# Fitting a Nanobody to the Loops of a DUF5655 Protein

A site that mixes charged and greasy side chains poses a double problem: a binder must cover the nonpolar surface without leaving nearby charges stripped of water and unpaired. The site on this DUF5655 domain-containing protein from Sphingobacteriaceae was of that kind, built mostly of loops in which tryptophan and methionine lay among arginines and aspartates.

Target sequence: MKDRVIKNDWRTFDMPELCEVAKMNRALSKEEYQLLVCGFKPRDMDDRWFLYVQNDWVFLHRSWTGHCIFKLKLEVSSDNVILTDIHINRDSDQYRSVNLEADKDEVNSILTSLLGLIRSSFC

Starting nanobody (VHH) sequence: QVQLQESGGGLVQPGGSLRLSCAASGSFSDSYVAGWYRQAPGKQRELVAAINAFGFTMYADSVKGRFTISRDNAKNTVYLQMNSLKPEDTAVYYCTAYDDVLDEKYWGQGTQVTVSS

Predicted structure:
């Protein structure tokens, strides 16, 4: 197995105080969770996300500004893995969206795409 | 909108050096990452190097140690210093920039680099 991605593998900035918190409630399979904890480092200028998992949180940073745009709370139990809460960057200098439901759809799309890429890399 | 103009390409002997420049018109903000891709005949376009506003850099393995990317924000210009050139570096080199906040990507027209005896 490849080494898991950690925060210091990339230049990042923490989620600003100006953020929105909402419920997400996306279930993950055990396979999806195992892939997610491997993380993802951008491979070129077209990969727009750096992802790592730390202390039951999933962090999504824009590759090139390093801003934390989304972070998601993991709740792991014997039966279930669920992304329960989403924190969304609302500093308009860092992230332009203001639409919660569009952001949730975007995160679901990002996660689906990144899980596919991580699976292909044999983590 | 940003327009990108490359310069500095040309013909060089193996082992030689070239410096590519990419000048940007318009606004070049802290949100931009800029860099170079190259494409040789019959090959897929590949990343060469990228640099963001904070000086973070990325290099293809094939050029690491030989090429250096830098930027001069006051001049809205990105440079690629290419040393120890090999025939395998022969390609059209494209400057590109990407605004990670606005989700906007820009390409130059390309400049030919030929490494040949």
């Amino acid at each position: 197995m490849k080494d898991r991605v950690i925060k210091n593998d990339w230049r990042t900035f923490d989620m600003p105080e100006l953020c929105e918190v909402a419920k997400m409630n996306r279930a993950l399979s055990k396979e999806e969770y195992q892939l997610l904890v491997c993380g993802f480092k951008p491979r070129d200028m077209d990969d727009r996300w750096f992802l790592y998992v730390q202390n039951d949180w999933v962090f999504l940073h824009r590759s090139w500004t390093g801003h934390c745009i989304f972070k998601l709370k993991l709740e792991v139990s014997s039966d279930n893995v669920i992304l329960t809460d989403i924190h969304i960057n609302r500093d308009s200098d860092q992230y332009r969206s203001v639409n919660l439901e569009a952001d949730k759809d975007e995160v679901n799309s990002i996660l689906t795409s990144l899980l596919g890429l991580i699976r292909s890399s044999f983590c | 909108q940003v327009q990108l103009q490359e310069s500095g390409g040309g013909l060089v002997q193996p082992g030689g050096s070239l410096r590519l420049s990419c000048a940007a018109s318009g606004s070049f903000s802290d949100s931009y990452v800029a860099g170079w891709y190259r494409q040789a005949p019959g090959k897929q376009r590949e990343l060469v190097a990228a640099i963001n506003a904070f000086g973070f850099t990325m290099y293809a393995d094939s050029v690491k140690g030989r090429f250096t990317i830098s930027r001069d924000n006051a001049k809205n210009t990105v440079y690629l210093q290419m040393n120890s050139l090999k025939p395998e570096d022969t390609a059209v080199y494209y400057c590109t920039a990407y605004d990670d906040v606005l989700d906007e990507k820009y390409w130059g027209q390309g400049t030919q680099v030929t490494v040949s005896s």

All structures and binding effects here were computed rather than measured, and may be mistaken. Residues are numbered sequentially along each chain, not by an antibody scheme.

At the start, the nanobody's V33, Y37, L47 and A50 surrounded target M45, while residues from all three binding loops, CDR1 to CDR3, met target W64. Binder D103 and K105 formed salt bridges with target R48 and D46, respectively. Each set of swaps was made on the best nanobody so far, called the working design.

## Design 1: F56Q and D103E

F56Q and D103E together made predicted binding stronger. In CDR2, F56 had rested against target W10 and W64, whereas glutamine only grazed target W10, R11 and S63. In CDR3, D103 had paired with target R48, and glutamate, one carbon longer, reached both R48 and R62. The extra charge pairing may have outweighed the lost aromatic packing, though neither swap was tested alone. Both were carried forward.

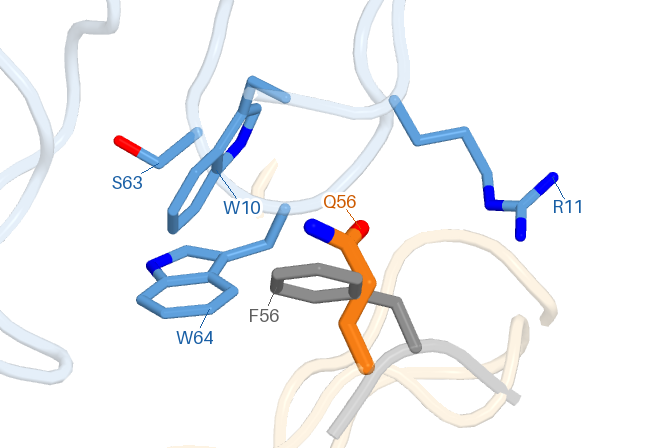
F56Q beside target W10, R11, S63 and W64, with the old side chain gray, the new one orange and the target residues blue. Only one of the repeated predictions is pictured each time, with dashes for its possible hydrogen bonds; the description keeps to bonds found in a majority of the models.

## Design 2: K105R

Grafting K105R onto the working design left its modelled grip about the same. Lysine and arginine each formed a salt bridge from CDR3 to target D46, suggesting that either positive group could serve. The swap was not kept.

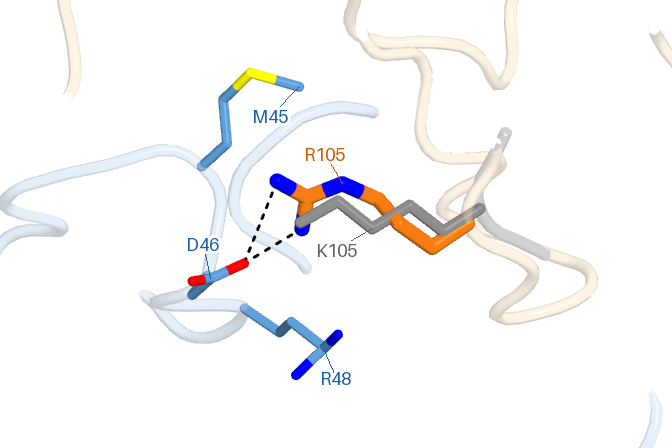
K105R near target M45, D46 and R48.

## Design 3: S31E, T96L and V101Y

Set against the working design, the variant with S31E, T96L and V101Y was inferior in predicted binding. E31 in CDR1 gained a hydrogen bond to target H67. In CDR3, L96 still touched target M45, and Y101 spread beyond target Q94 to S92, D93 and R96. However, binder D100 lost its hold on target W64 and its backbone hydrogen bond to R62, while gaining salt bridges to target R48 and R62. That rearrangement may have cost more than the new contacts repaid, and the swaps were dropped.

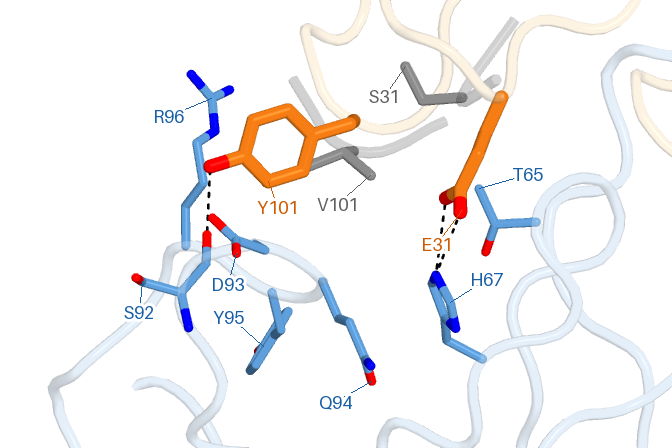
V101Y and S31E with target T65, H67 and the stretch from S92 to R96.

## Design 4: F54V, M58V and D100Y

For F54V, M58V and D100Y, the model indicated greatly impaired binding. No reliable bound arrangement emerged, so the new contacts were unknown. The swaps shrank two CDR2 side chains that had covered target residues including F13 and W64, and removed the CDR3 aspartate that bonded to the backbone of target W64 and T65. Any of these could have been responsible, and none was kept.

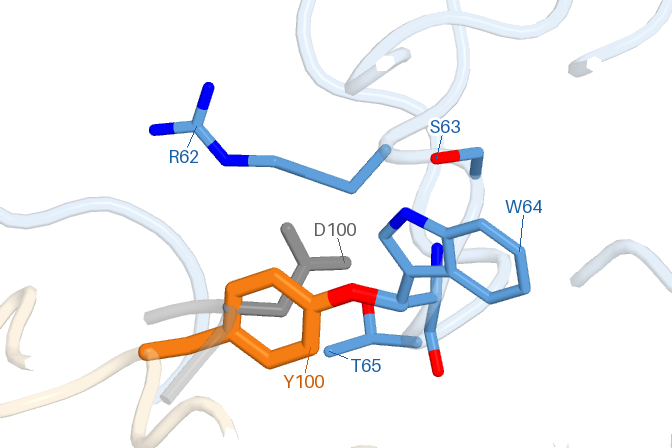
D100Y with target R62, S63, W64 and T65.

## Design 5: M58I

M58I made computed binding stronger. This CDR2 position kept its contacts with target R43, D44 and W64 and exchanged P42 for W10. Nearby, framework Y37 gained a hydrogen bond to target D44, although CDR3 gave up a hydrogen bond to target R62. Isoleucine is branched and less flexible than methionine, and may have seated this face more snugly. It joined the working design.

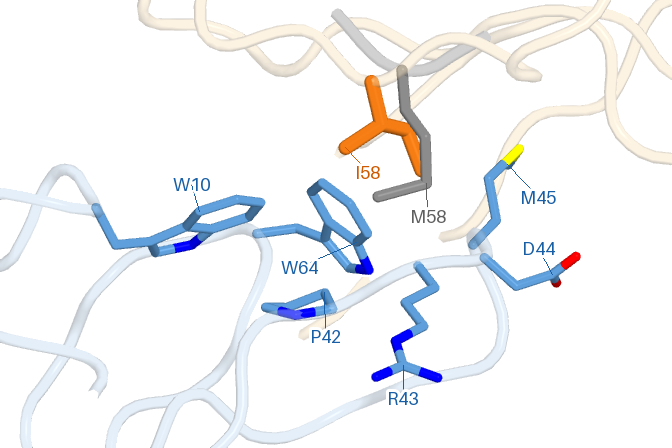
M58I among target W10, P42, R43, D44 and W64.

## Design 6: Y98L and K105R

Adding Y98L and K105R to the working design improved its predicted grip. In CDR3, Y98 had hydrogen-bonded to target R48 and leaned on R48 and W64, while leucine only brushed these residues and M45. R105 preserved the salt bridge to target D46. Because K105R alone had been neutral in an earlier background, Y98L was the likelier cause, though its sparser contacts did not explain the gain. Both swaps were kept.

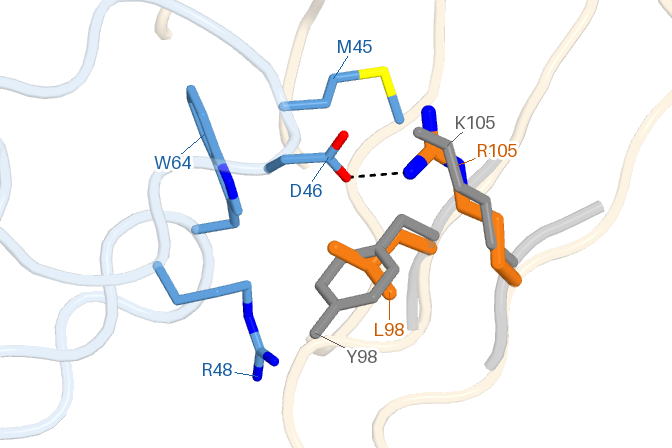
Y98L and K105R beside target M45, D46, R48 and W64.

## Design 7: A50W and A97W

Compared with the working design, the A50W and A97W variant was predicted to be far inferior. A50 in CDR2 had sat against target M45, and A97 in CDR3 had just reached it. The variant could not be placed on the target with confidence, plausibly because there was no room for one or both indole rings. The alanines stayed.

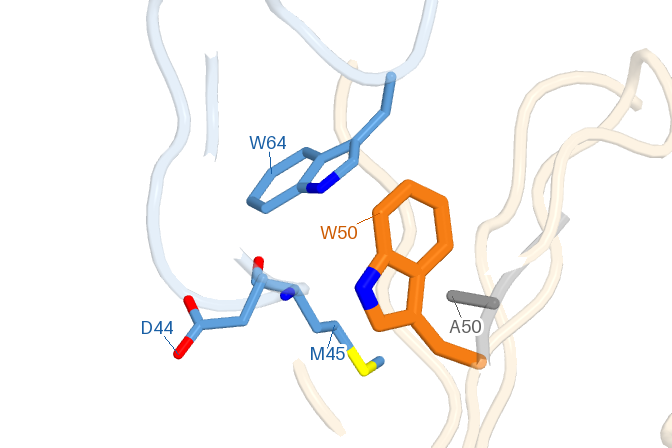
A50W with target D44, M45 and W64.

## Design 8: F54Y, D99N and L102T

Modelling F54Y, D99N and L102T gave improved binding. In CDR2, Y54 kept a ring against target R11 and F13 but left T65, and binder Q56 gained a hydrogen bond to the backbone of target R11. In CDR3, position 99 had no lasting target contact before or after, and T102 made less contact with target R96 than leucine had. The new hydrogen bond may have helped, but no single swap could be credited. All three were carried forward.

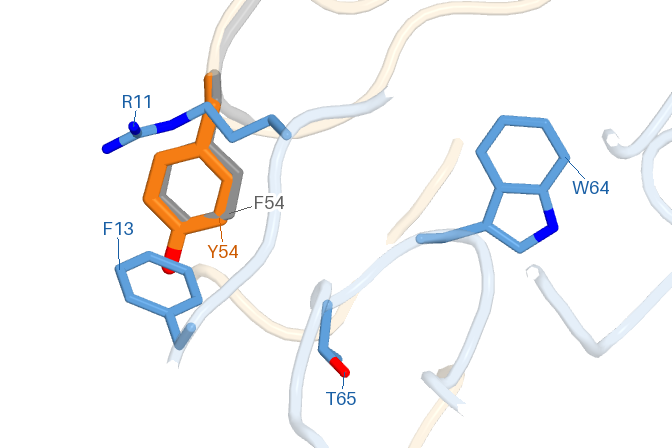
F54Y near target R11, F13, W64 and T65.

## Design 9: L98I and D100T

Grafting L98I and D100T onto the working design greatly loosened its modelled grip. D100 had formed a salt bridge with target R48 and hydrogen bonds to the backbone of target W64 and T65. Threonine, uncharged and shorter in reach, retained only packing against W64, while I98 settled against target M45. Loss of the polar network was the likeliest explanation, and both CDR3 swaps were discarded.

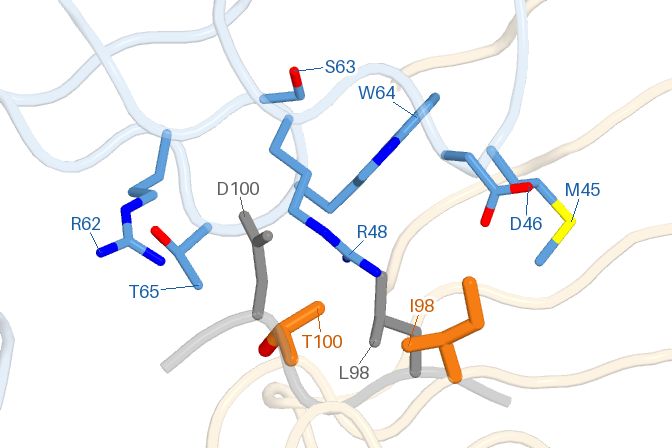
D100T and L98I among target M45, R48, R62, W64 and T65.

## Design 10: V33T and R105W

The V33T and R105W variant was far inferior to the working design in computed binding. T33 in CDR1 still touched target M45 and W64, but brought a hydroxyl into nonpolar surroundings. W105 lay against target M45 and D46 without arginine's salt bridge. Either change could have left a polar group poorly satisfied, and neither was kept.

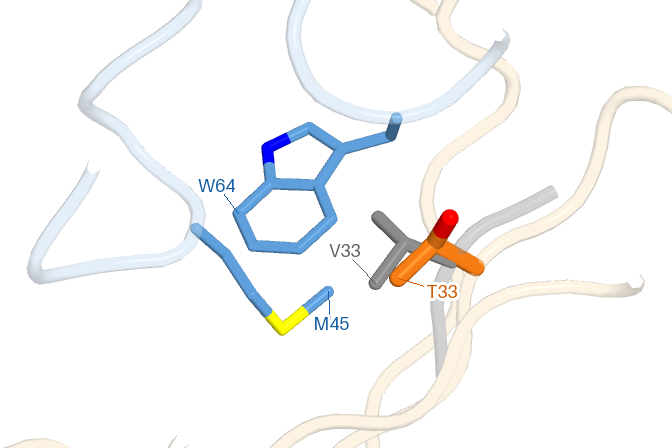
V33T beside target M45 and W64.

## Design 11: N52I

For N52I, the prediction was impaired binding. Isoleucine preserved this CDR2 position's packing against target W64, but could not replace asparagine's hydrogen bond to the W64 backbone. Binder Y54 also lost target F13, and binder Q56 lost its bond to target R11, suggesting that the amide helped to position the loop. N52 was retained.

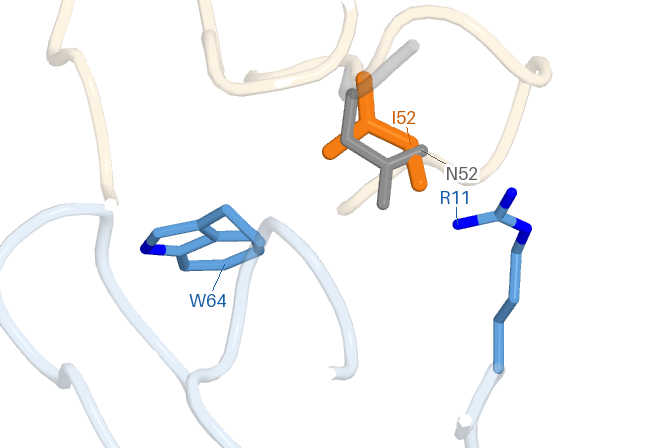
N52I with target R11 and W64.

## Design 12: V33F and A34Y

V33F and A34Y made predicted binding much weaker. F33 met target M45 and W64 as valine had, and position 34 still only skimmed M45. Binder Q56 lost its bond to target R11, but other packing appeared, so the contacts alone did not explain so large a drop. Two added rings may have crowded CDR1. The swaps were rejected.

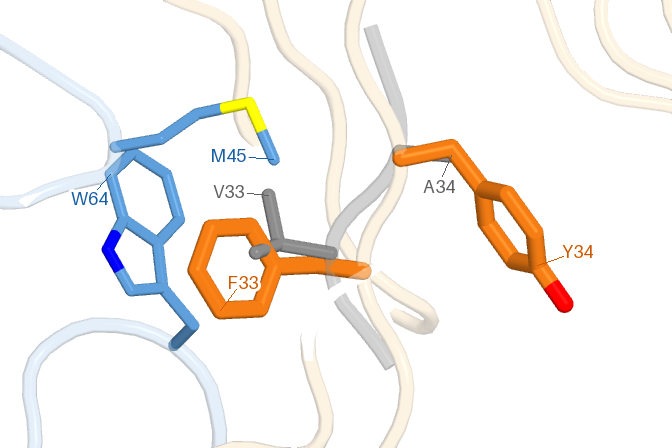
V33F and A34Y near target M45 and W64.

## Design 13: A34I and I58L

Introducing A34I and I58L left the working design's expected grip essentially unchanged. Position 34 remained at the fringe of target M45, and L58 covered target R43, D44 and W64 as isoleucine had. Leucine appeared to be a workable substitute in this pairing, but the working design stayed as it was.

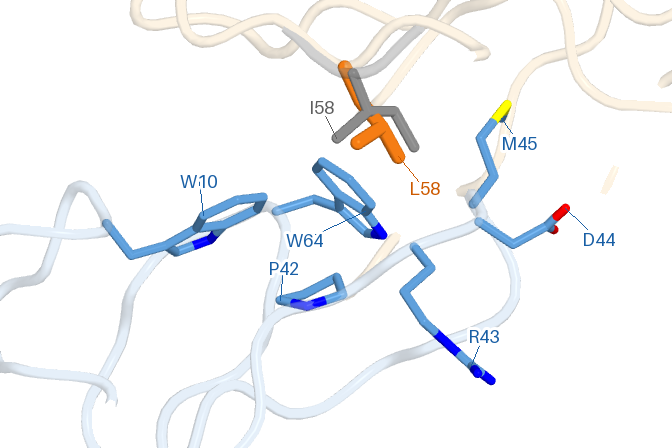
I58L among target W10, R43, D44 and W64.

## Design 14: V33A

Against the working design, the V33A variant showed inferior predicted binding. Alanine touched target W64 but no longer reached M45, and binder N52 and D100 lost hydrogen bonds to the target backbone. Valine's two extra methyl groups probably filled space that also kept those neighbours in register. V33 was retained.

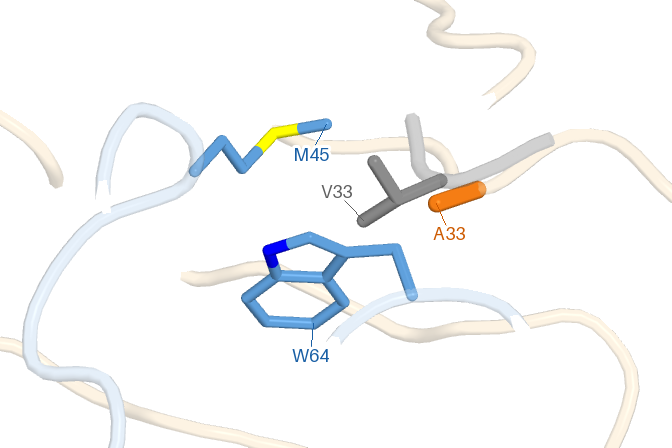
V33A beside target M45 and W64.

## Design 15: S31N, G35L and R105K

The model returned severely impaired binding for S31N, G35L and R105K, with no trustworthy complex to inspect. In CDR1, S31 had lightly touched target T65, and G35 had lain at the edge of target M45. Since lysine had served earlier at position 105, suspicion fell mainly on leucine crowding the space left by glycine, though this was not isolated. Nothing was carried forward.

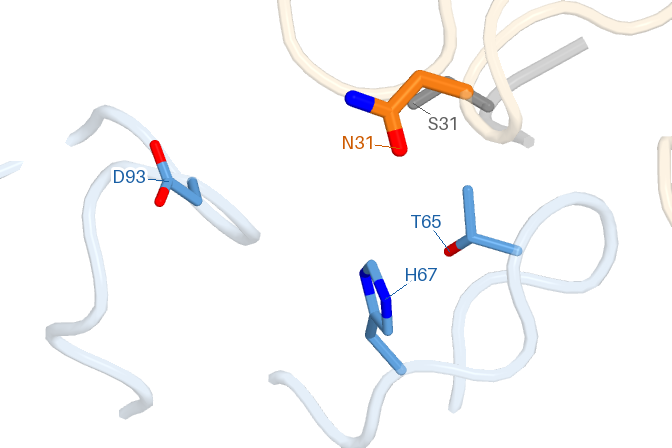
S31N with target T65, H67 and D93.

## Design 16: D100E and T102P

D100E and T102P made computed binding much weaker. E100 paired with target R62, but lacked aspartate's salt bridge to target R48 and its bonds to the W64 and T65 backbone. P102, like threonine, scarcely reached target R96. The longer acid may have overshot its partners, or proline may have distorted CDR3. Both were dropped.

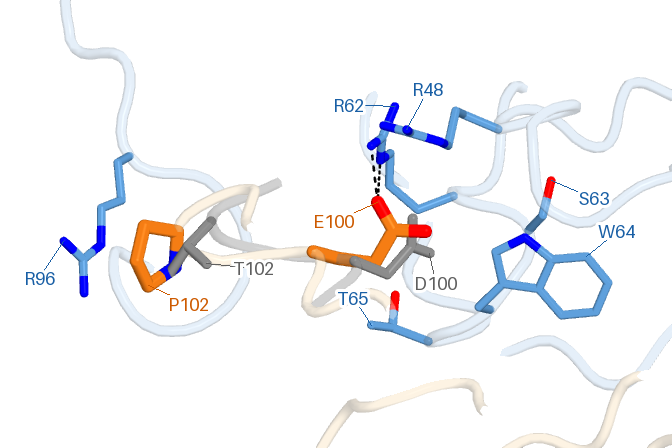
D100E and T102P near target R48, R62, W64, T65 and R96.

## Design 17: Q56I, I58L and E103W

Grafting Q56I, I58L and E103W onto the working design loosened its predicted grip. I56 touched target W10 and R11 without glutamine's hydrogen bond, while L58 kept isoleucine's partners. W103 rested against target R48, which lost its salt bridges to binder positions 103 and 100. These polar losses seemed a likelier cause than the previously tolerated leucine. The swaps were set aside.

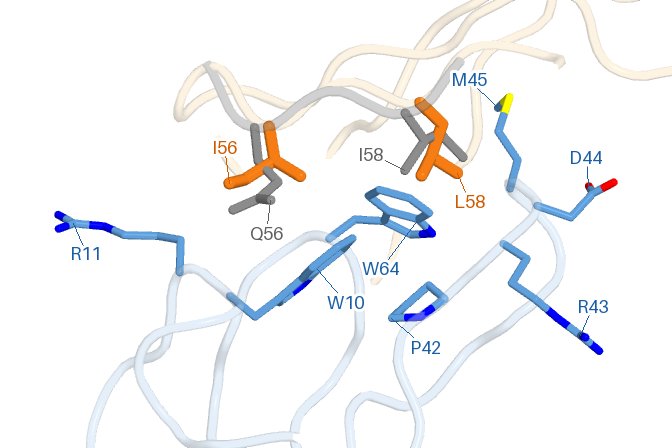
I58L and Q56I among target W10, R11, R43, D44 and W64.

## Design 18: G35P, L98V and D100Y

The variant carrying G35P, L98V and D100Y was predicted to bind far less well than the working design. No dependable structure of the complex resulted. Proline could have strained the binder backbone near target M45, valine shortened a neighbouring side chain, and tyrosine removed the carboxylate facing target R48. Their effects could not be separated, and none was kept.

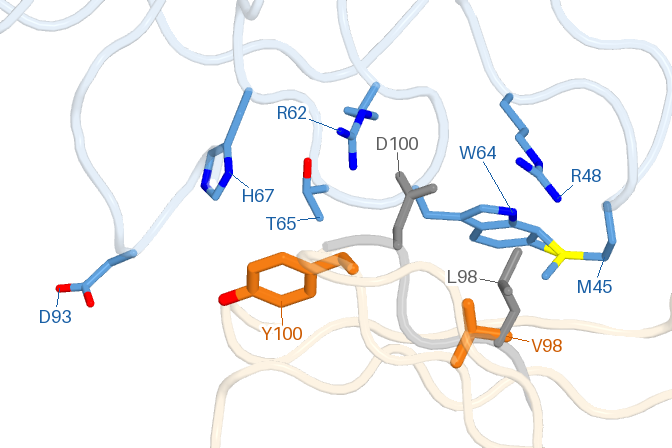
D100Y and L98V with target M45, R48, R62, W64 and T65.

## The resulting nanobody

Design 8 was the best overall, with a confidently modelled interface and far better predicted binding than the start. It carried F54Y, F56Q, M58I, Y98L, D99N, L102T, D103E and K105R.

Final sequence: QVQLQESGGGLVQPGGSLRLSCAASGSFSDSYVAGWYRQAPGKQRELVAAINAYGQTIYADSVKGRFTISRDNAKNTVYLQMNSLKPEDTAVYYCTALNDVTEERYWGQGTQVTVSS

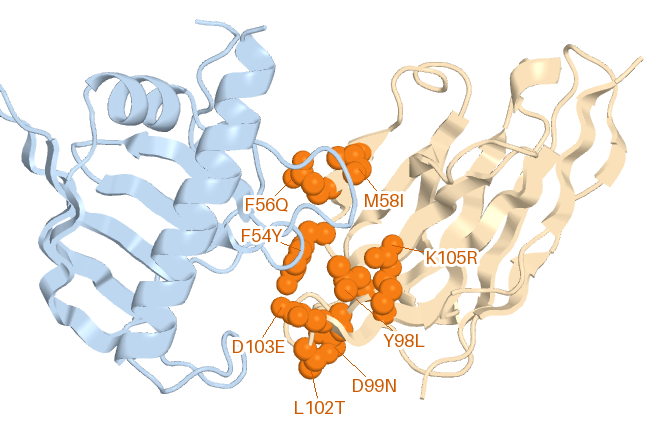
The whole final complex, with the target pale blue, the binder pale orange and the side chains that differ from the start as orange spheres.

## What this target wants from a binder

The predictions favored compact nonpolar side chains around target M45 and W64: valine at binder position 33, isoleucine or perhaps leucine at 58, and probably leucine at 98. Aromatic rings lay to either side, with binder Y37 against target D44 and M45, and binder Y54 against target R11 and F13.

Around this core, they favored precisely placed polar groups. Binder N52, Q56 and D100 bonded to the target backbone, D100 and E103 paired with target R48, and either lysine or arginine at 105 paired with target D46.

The predictions argued against shrinking binder V33, removing the amide of N52, giving up the salt bridges, or adding bulk near target M45 at binder positions such as 33, 35 and 50. Every design that replaced D100 also fared far worse. Only the first two cautions came from single swaps, and the rest were inferred from combinations.